Biochemist: The target is a cupin domain-containing protein from the TACK group.

Target sequence: MIKKITPKEYFTSERCYVAENYSTETVSIARATVKPGVTTKAHHLKNSVQEIYIITSGKGKVQIGNLEPTEVSPGDVVVIPANTSQKISNIGKSDLVFYCVCTPRFTEECYIDEEPEEP

Starting minibinder sequence: QIIYEVREENEDFDAMFYEDEQGHIEFVLIFSDGIIIDIFIDPDGRMQVYVYDPNFNDITDKAEKQAILDRYADIIVRNFERFLRLREEAQ

The two are predicted to dock like this:
Amino acid sequence: MIKKITPKEYFTSERCYVAENYSTETVSIARATVKPGVTTKAHHLKNSVQEIYIITSGKGKVQIGNLEPTEVSPGDVVVIPANTSQKISNIGKSDLVFYCVCTPRFTEECYIDEEPEEP
Amino acid sequence: QIIYEVREENEDFDAMFYEDEQGHIEFVLIFSDGIIIDIFIDPDGRMQVYVYDPNFNDITDKAEKQAILDRYADIIVRNFERFLRLREEAQ
């Protein structure tokens, strides 16, 4: 089976644009786009959900847990364990594009926002 | 989908403004000292302000954040108002 990416992108609470590609109970795959200068909202995934970013274009800087932020470029793979804080910044002048692979699949129930609104 | 975007650069800062078809607005300023100010406005008009250091680390201390915003306040307001005028003219 060949799954073509959907042309429709939707805005997420992370402040990035996502196009869903494939989802089963055990895995989900989506493409994410972050505009130049934008940093995604810090979050972690509960329920043993691991997330993997596969960078396909642009230049990013990823923050995982308490590790020092690290630059990422096309071809790089970012592995983020469950319950581990994550955010990624587009530090380049073009779109930062990467695939998000979650095992087991991503659901809104597993998303934990670490940046609640301040009064 | 992004329906409007503009970017302007000078020696002191790089300014970016993005609007999508649902009405989300992202306004980003990157200053020459490496400070990043990101103002996000949702379709309901609610504003969230983020401040980052040169390594994209979140500056969350209330007093430190406010001091940075005060330091750059004139640049933030002038450029935000200018981009809003440019957007209106482009419609």

All structures and binding effects here are computed predictions, with nothing measured experimentally.

The first candidate is R7N, in the binder's first strand, where arginine rests against target K93. Does binding survive intact?

Structural biologist: No, it is predicted to weaken. The variant cannot be placed reliably on the target, so its contacts are unknown. Asparagine may be too short to reach across as arginine does. The starting design remains the parent, the one we build on.

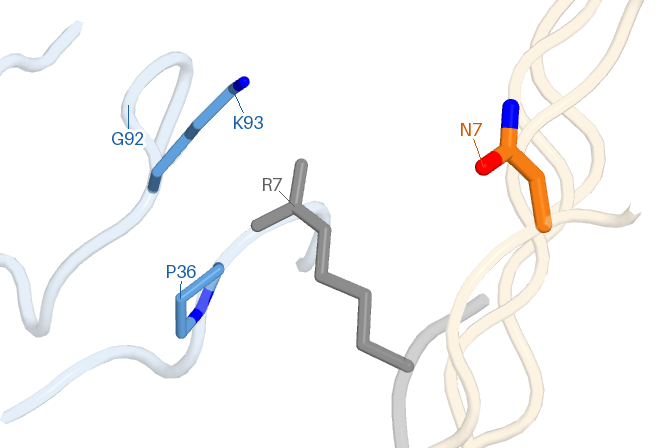
R7N laid onto the earlier design's pose near target P36, G92 and K93, with the old side chain gray, the new one orange and target residues blue. These views use one predicted model apiece and draw its polar contacts as dashes; the text follows the consensus of the predictions, so the two can differ.

Biochemist: Binder E26, in the third strand, forms a salt bridge with target R15 and touches V38. If E26M were the only difference from the parent, would binding remain the same?

Structural biologist: No, predicted binding increases greatly. Methionine gives up the salt bridge and nestles against target F11, Y17, K35 and V38, while binder D38 gains a hydrogen bond to the backbone of target T39. This largely nonpolar patch probably suits a flexible hydrophobic chain better than a carboxylate, which is costly to strip of water. E26M is carried forward.

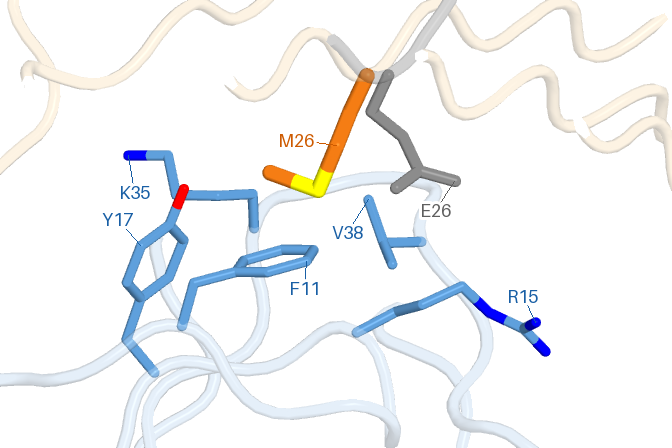
E26M among target F11, R15, Y17, K35 and V38.

Biochemist: Binder R46, in the fifth strand, has no lasting contact with the target. Which way does R46F shift affinity?

Structural biologist: Neither way; predicted affinity is about the same. Phenylalanine finds no partner either, which may be why the change matters little. A salt bridge appears between binder K65 and target E118 without evident benefit, and R46 stays.

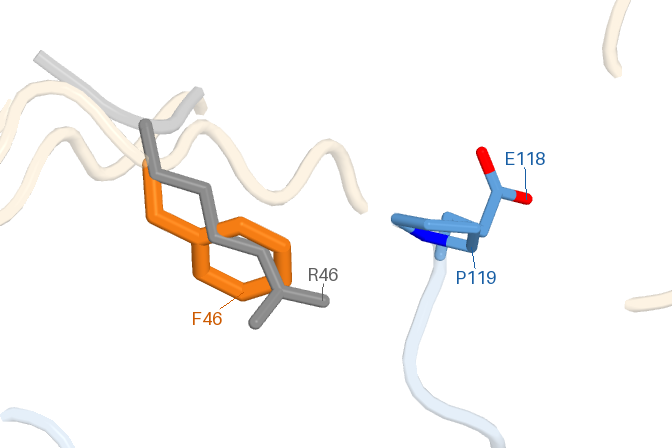
R46F with target E118 and P119.

Biochemist: In the second strand, binder Y18 lies against target K35 and P36 and hydrogen-bonds to the P36 backbone. Does Y18H weaken or strengthen the association?

Structural biologist: It does neither in the predictions. Histidine keeps both the packing and the hydrogen bond, suggesting that a smaller ring with a donor can do the same job. The parent keeps tyrosine.

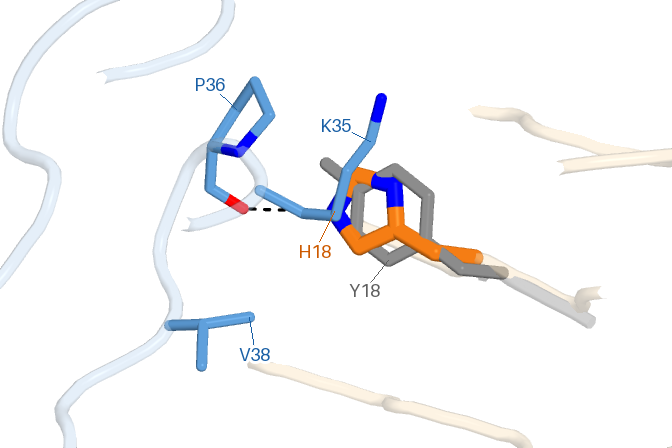
Y18H beside target K35, P36 and V38.

Biochemist: Binder I2, in a loop at the start of the chain, leans on target Y17 and K35. I only have budget for replacements that improve binding. Does I2W qualify?

Structural biologist: It doesn't; predicted binding goes down. Tryptophan holds no consistent contact with the target, so its broad ring probably cannot settle where the compact isoleucine fits. I2 stays.

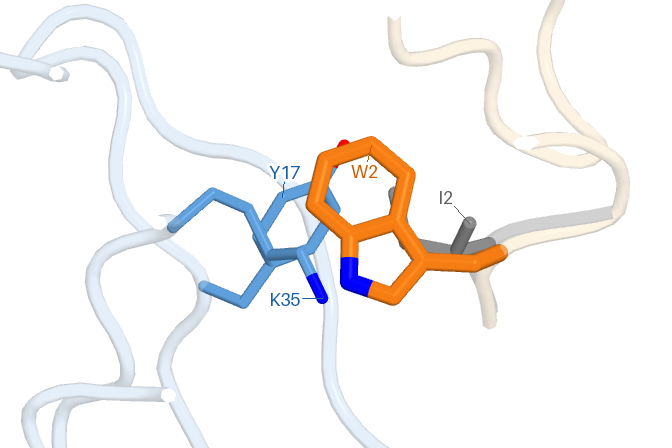
I2W with target Y17 and K35.

Biochemist: Binder Q48, in the fifth strand, has no persistent target contact in this parent. Is Q48K predicted to be the better binder?

Structural biologist: No, it is predicted to be comparable. Lysine brings a positive charge near target R15 and K41, and binder M16 slips off target P36 and G37. Neither change carries a clear cost, perhaps partly because water screens the charges. The parent is unchanged.

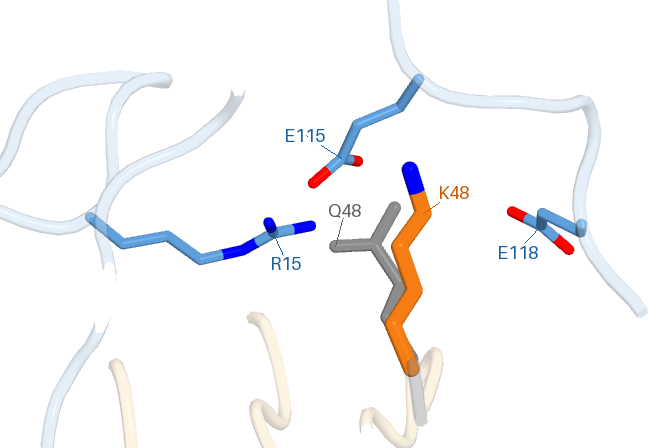
Q48K with target R15, E115 and E118.

Biochemist: K62, in the binder's helix, only grazes target P119. Does binding survive K62M intact?

Structural biologist: Yes, it is predicted to hold at about the same level. Methionine makes no stable target contact, and the lysine was probably contributing little to begin with. The replacement is not kept.

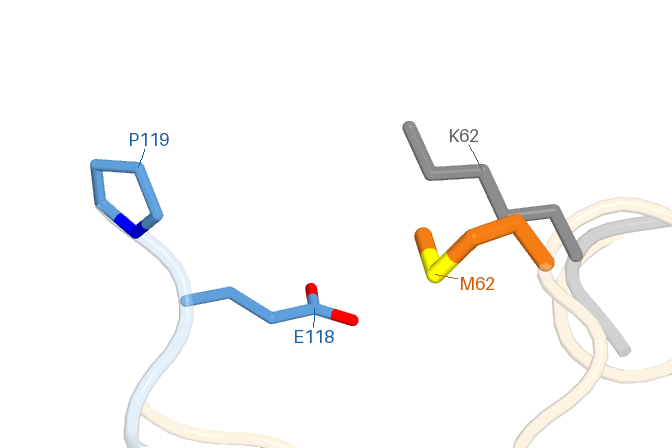
K62M with target E118 and P119.

Biochemist: Binder D20, in the second strand, sits against target Y17 and hydrogen-bonds to it. With D20T as the only change, would binding remain the same?

Structural biologist: Yes, about the same in the predictions. Threonine touches target F11 instead, and the backbone of binder Q1 picks up a hydrogen bond to target Y17, while binder M26 loses some packing. The gains and losses plausibly cancel, and D20 stays.

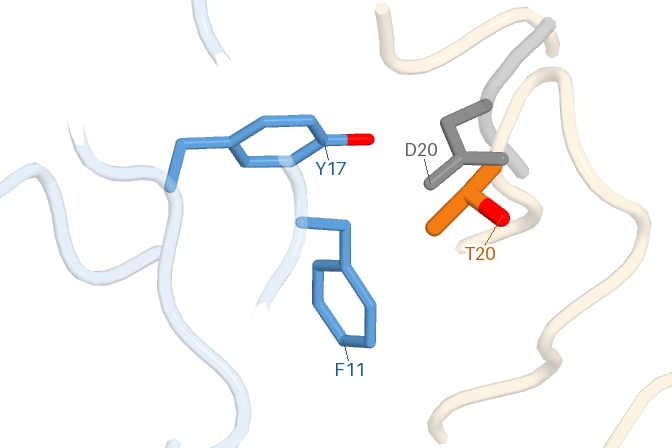
D20T beside target F11 and Y17.

Biochemist: Binder N55, in a loop, just brushes target P69. In which direction does N55M move affinity?

Structural biologist: In neither; computed affinity is essentially unchanged. Methionine also only skims target P69, so the added hydrophobic surface probably has little to bury itself against. We keep the parent.

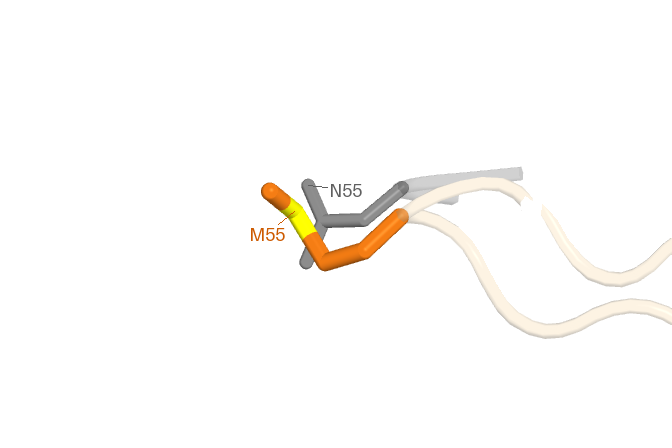
N55M, with no target residue close enough to be drawn.

Biochemist: Binder H24, in the third strand, rests on target F11. Does H24S weaken or strengthen the association?

Structural biologist: It is predicted to weaken it. Serine still touches target F11, but probably covers the aromatic ring less well than histidine does. Binder R7 also loses its packing against target K93, and binder D38 its hydrogen bond to the target T39 backbone. H24 stays.

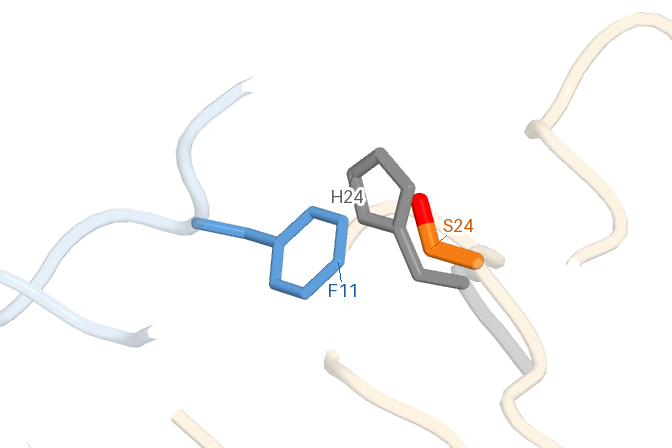
H24S next to target F11.

Biochemist: From a loop, binder F56 contacts target T39, K61, Q63, P69, K87 and S89, and its backbone hydrogen-bonds to K87. If I pay only for improvements, does F56D qualify?

Structural biologist: It doesn't; predicted binding falls steeply. Aspartate forms a salt bridge with target K61, but the broad packing and the backbone hydrogen bond disappear. An ion pair apparently cannot replace a ring lying across proline and the carbon-rich parts of polar side chains. F56 is retained.

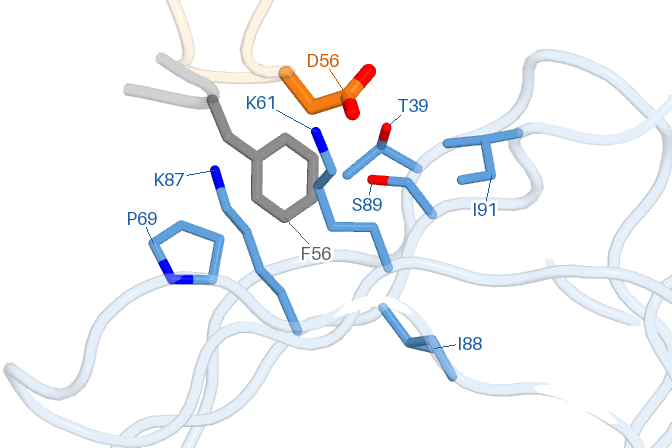
F56D with target T39, K61, P69, K87, I88, S89 and I91.

Biochemist: Binder M26 sits among target F11, Y17, K35 and V38. Is M26W predicted to bind better?

Structural biologist: No, it is predicted to be worse. Tryptophan still reaches target F11, Y17 and V38 but loses K35, and binder D38 no longer bonds to the target T39 backbone. The rigid, bulky ring may crowd the patch and displace its neighbors. Methionine stays.

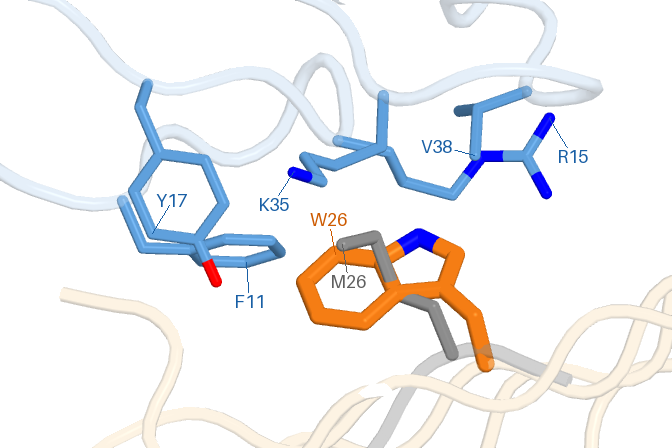
M26W among target F11, R15, Y17, K35 and V38.

Biochemist: Binder Y52, in the fifth strand, lies against target T39. Does binding come through Y52Q intact?

Structural biologist: Yes, and it is predicted to improve. Glutamine hydrogen-bonds to target T39, while binder Y50 settles against that threonine and binder D58 against target K87. Binder M16 and M26 give up some packing. A slimmer polar side chain may suit the threonine better and let its neighbors approach. Y52Q joins E26M in the parent.

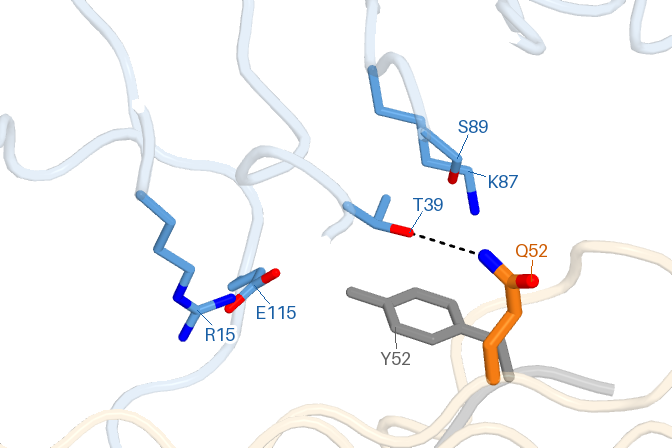
Y52Q with target R15, T39, K87, S89 and E115.

Biochemist: In this parent, binder M26 touches target F11, Y17 and K35. If M26P were the only difference, would binding stay the same?

Structural biologist: No, predicted binding decreases sharply, and no dependable bound arrangement emerges. Proline lacks a backbone amide hydrogen and restricts the chain's geometry, so it probably disrupts the third strand as well as removing methionine's reach. The parent stands.

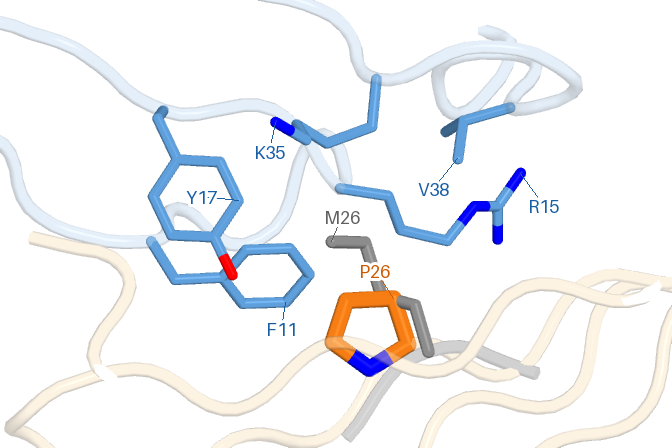
M26P with target F11, R15, Y17, K35 and V38.

Biochemist: Binder M16, in the second strand, now makes only glancing contact with target P36 and G37. Which way does M16W shift affinity?

Structural biologist: Downward; predicted affinity drops a long way. Tryptophan presses against target P36 and K93, and binder D14 gains a salt bridge to that lysine. However, binder E5 loses its salt bridge with target K35, and binder D38 its bond to the target T39 backbone. The extra bulk may push the surfaces out of alignment. M16 stays.

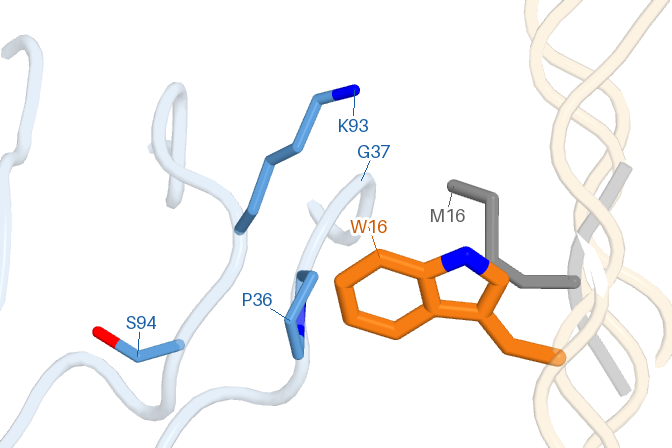
M16W beside target P36, G37, K93 and S94.

Biochemist: V77, in the binder's helix, has no regular contact with the target. Does V77E weaken or strengthen the association?

Structural biologist: It weakens the modelled association. Glutamate makes no target contact either, and although binder Q48 loses a hydrogen bond to target R15, the contacts offer no clear explanation. A charge here might disturb how the helix packs within the binder. Valine is kept.

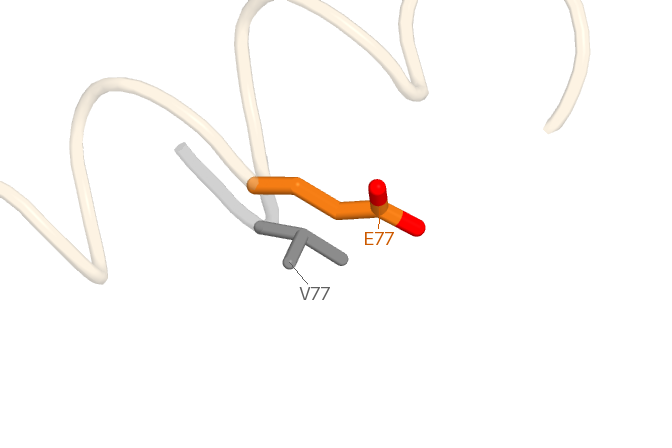
V77E, with no target residue near enough to be shown.

Biochemist: Binder I3, in the first strand, also lacks a lasting target contact. Does I3V earn a place in a budget reserved for better binding?

Structural biologist: It doesn't; predicted binding goes down a great deal. Valine likewise stays off the target, and the scattered contact changes elsewhere don't explain so large a loss. Isoleucine may support the binder's own fold, though that is conjecture. I3 stays.

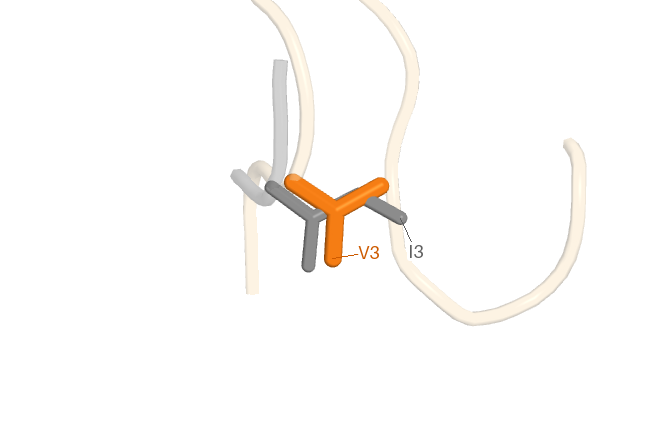
I3V, with no target residue within drawing distance.

Biochemist: Binder I36, in the fourth strand, scarcely reaches target G37. Is I36T predicted to be the better binder?

Structural biologist: No, it is predicted to be worse. Threonine has the same marginal contact, while binder Y50, D58 and T60 lose packing against target T39, K87 and P116, respectively, and some contacts form elsewhere. The effect is probably indirect, with a smaller, more polar residue altering the sheet's packing. The parent is unchanged.

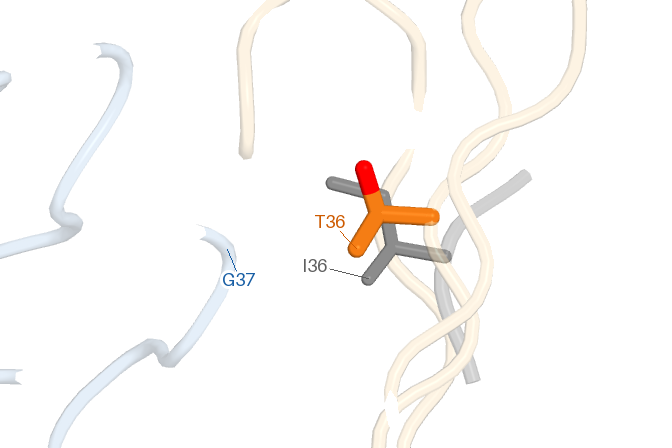
I36T near target G37.

Biochemist: Binder M26 still lies against target F11, Y17 and K35. Does binding survive M26I intact?

Structural biologist: Yes, predicted binding is about the same. Isoleucine keeps target F11 and Y17 but not K35, and binder F40 gains contact with target F11. Covering those aromatic rings with a medium-sized hydrophobic side chain seems to be what matters. With no clear gain, methionine stays.

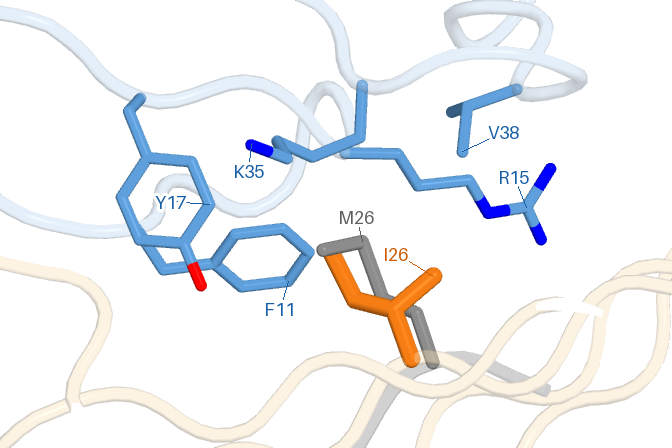
M26I among target F11, R15, Y17, K35 and V38.

Biochemist: Which design comes out best overall?

Structural biologist: The one carrying E26M/Y52Q. It is predicted to bind far better than the starting design, and its interface is modelled with confidence.

Final sequence: QIIYEVREENEDFDAMFYEDEQGHIMFVLIFSDGIIIDIFIDPDGRMQVYVQDPNFNDITDKAEKQAILDRYADIIVRNFERFLRLREEAQ

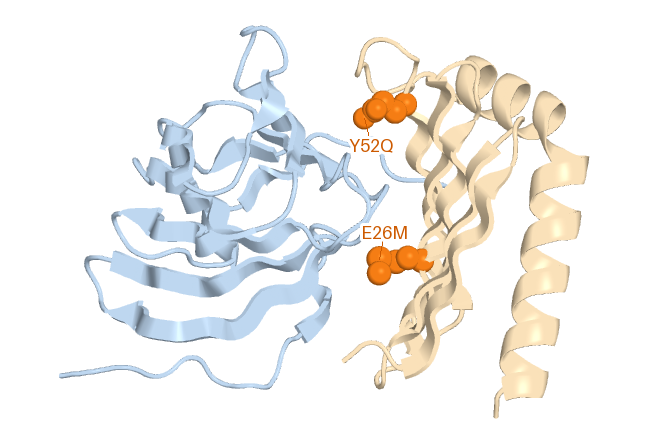
The whole final complex, with the target pale blue, the binder pale orange and the E26M/Y52Q side chains as orange spheres.

Biochemist: So what does this target want from a binder?

Structural biologist: The predictions favor a medium-sized hydrophobic residue at binder position 26, methionine or isoleucine, against target F11 and Y17. Around that patch they prefer the binder's compact I2 to tryptophan and its H24 ring to serine. They also favor glutamine at binder position 52, hydrogen-bonding to target T39, and the ring of binder F56 spread over target K61, Q63, P69, K87 and S89. At binder position 18, either tyrosine or histidine can bond to the target P36 backbone, and the long binder R7 fares better than asparagine beside target K93.

They disfavor glutamate, tryptophan or proline at binder position 26, tryptophan's bulk at 16, and trading the ring at 56 for a salt bridge. The replacements tried at binder positions 20, 46, 48, 55 and 62 make little difference. Binder I3, I36 and V77 are best left alone: they hardly meet the target, if at all, yet the change tried at each lowers predicted binding.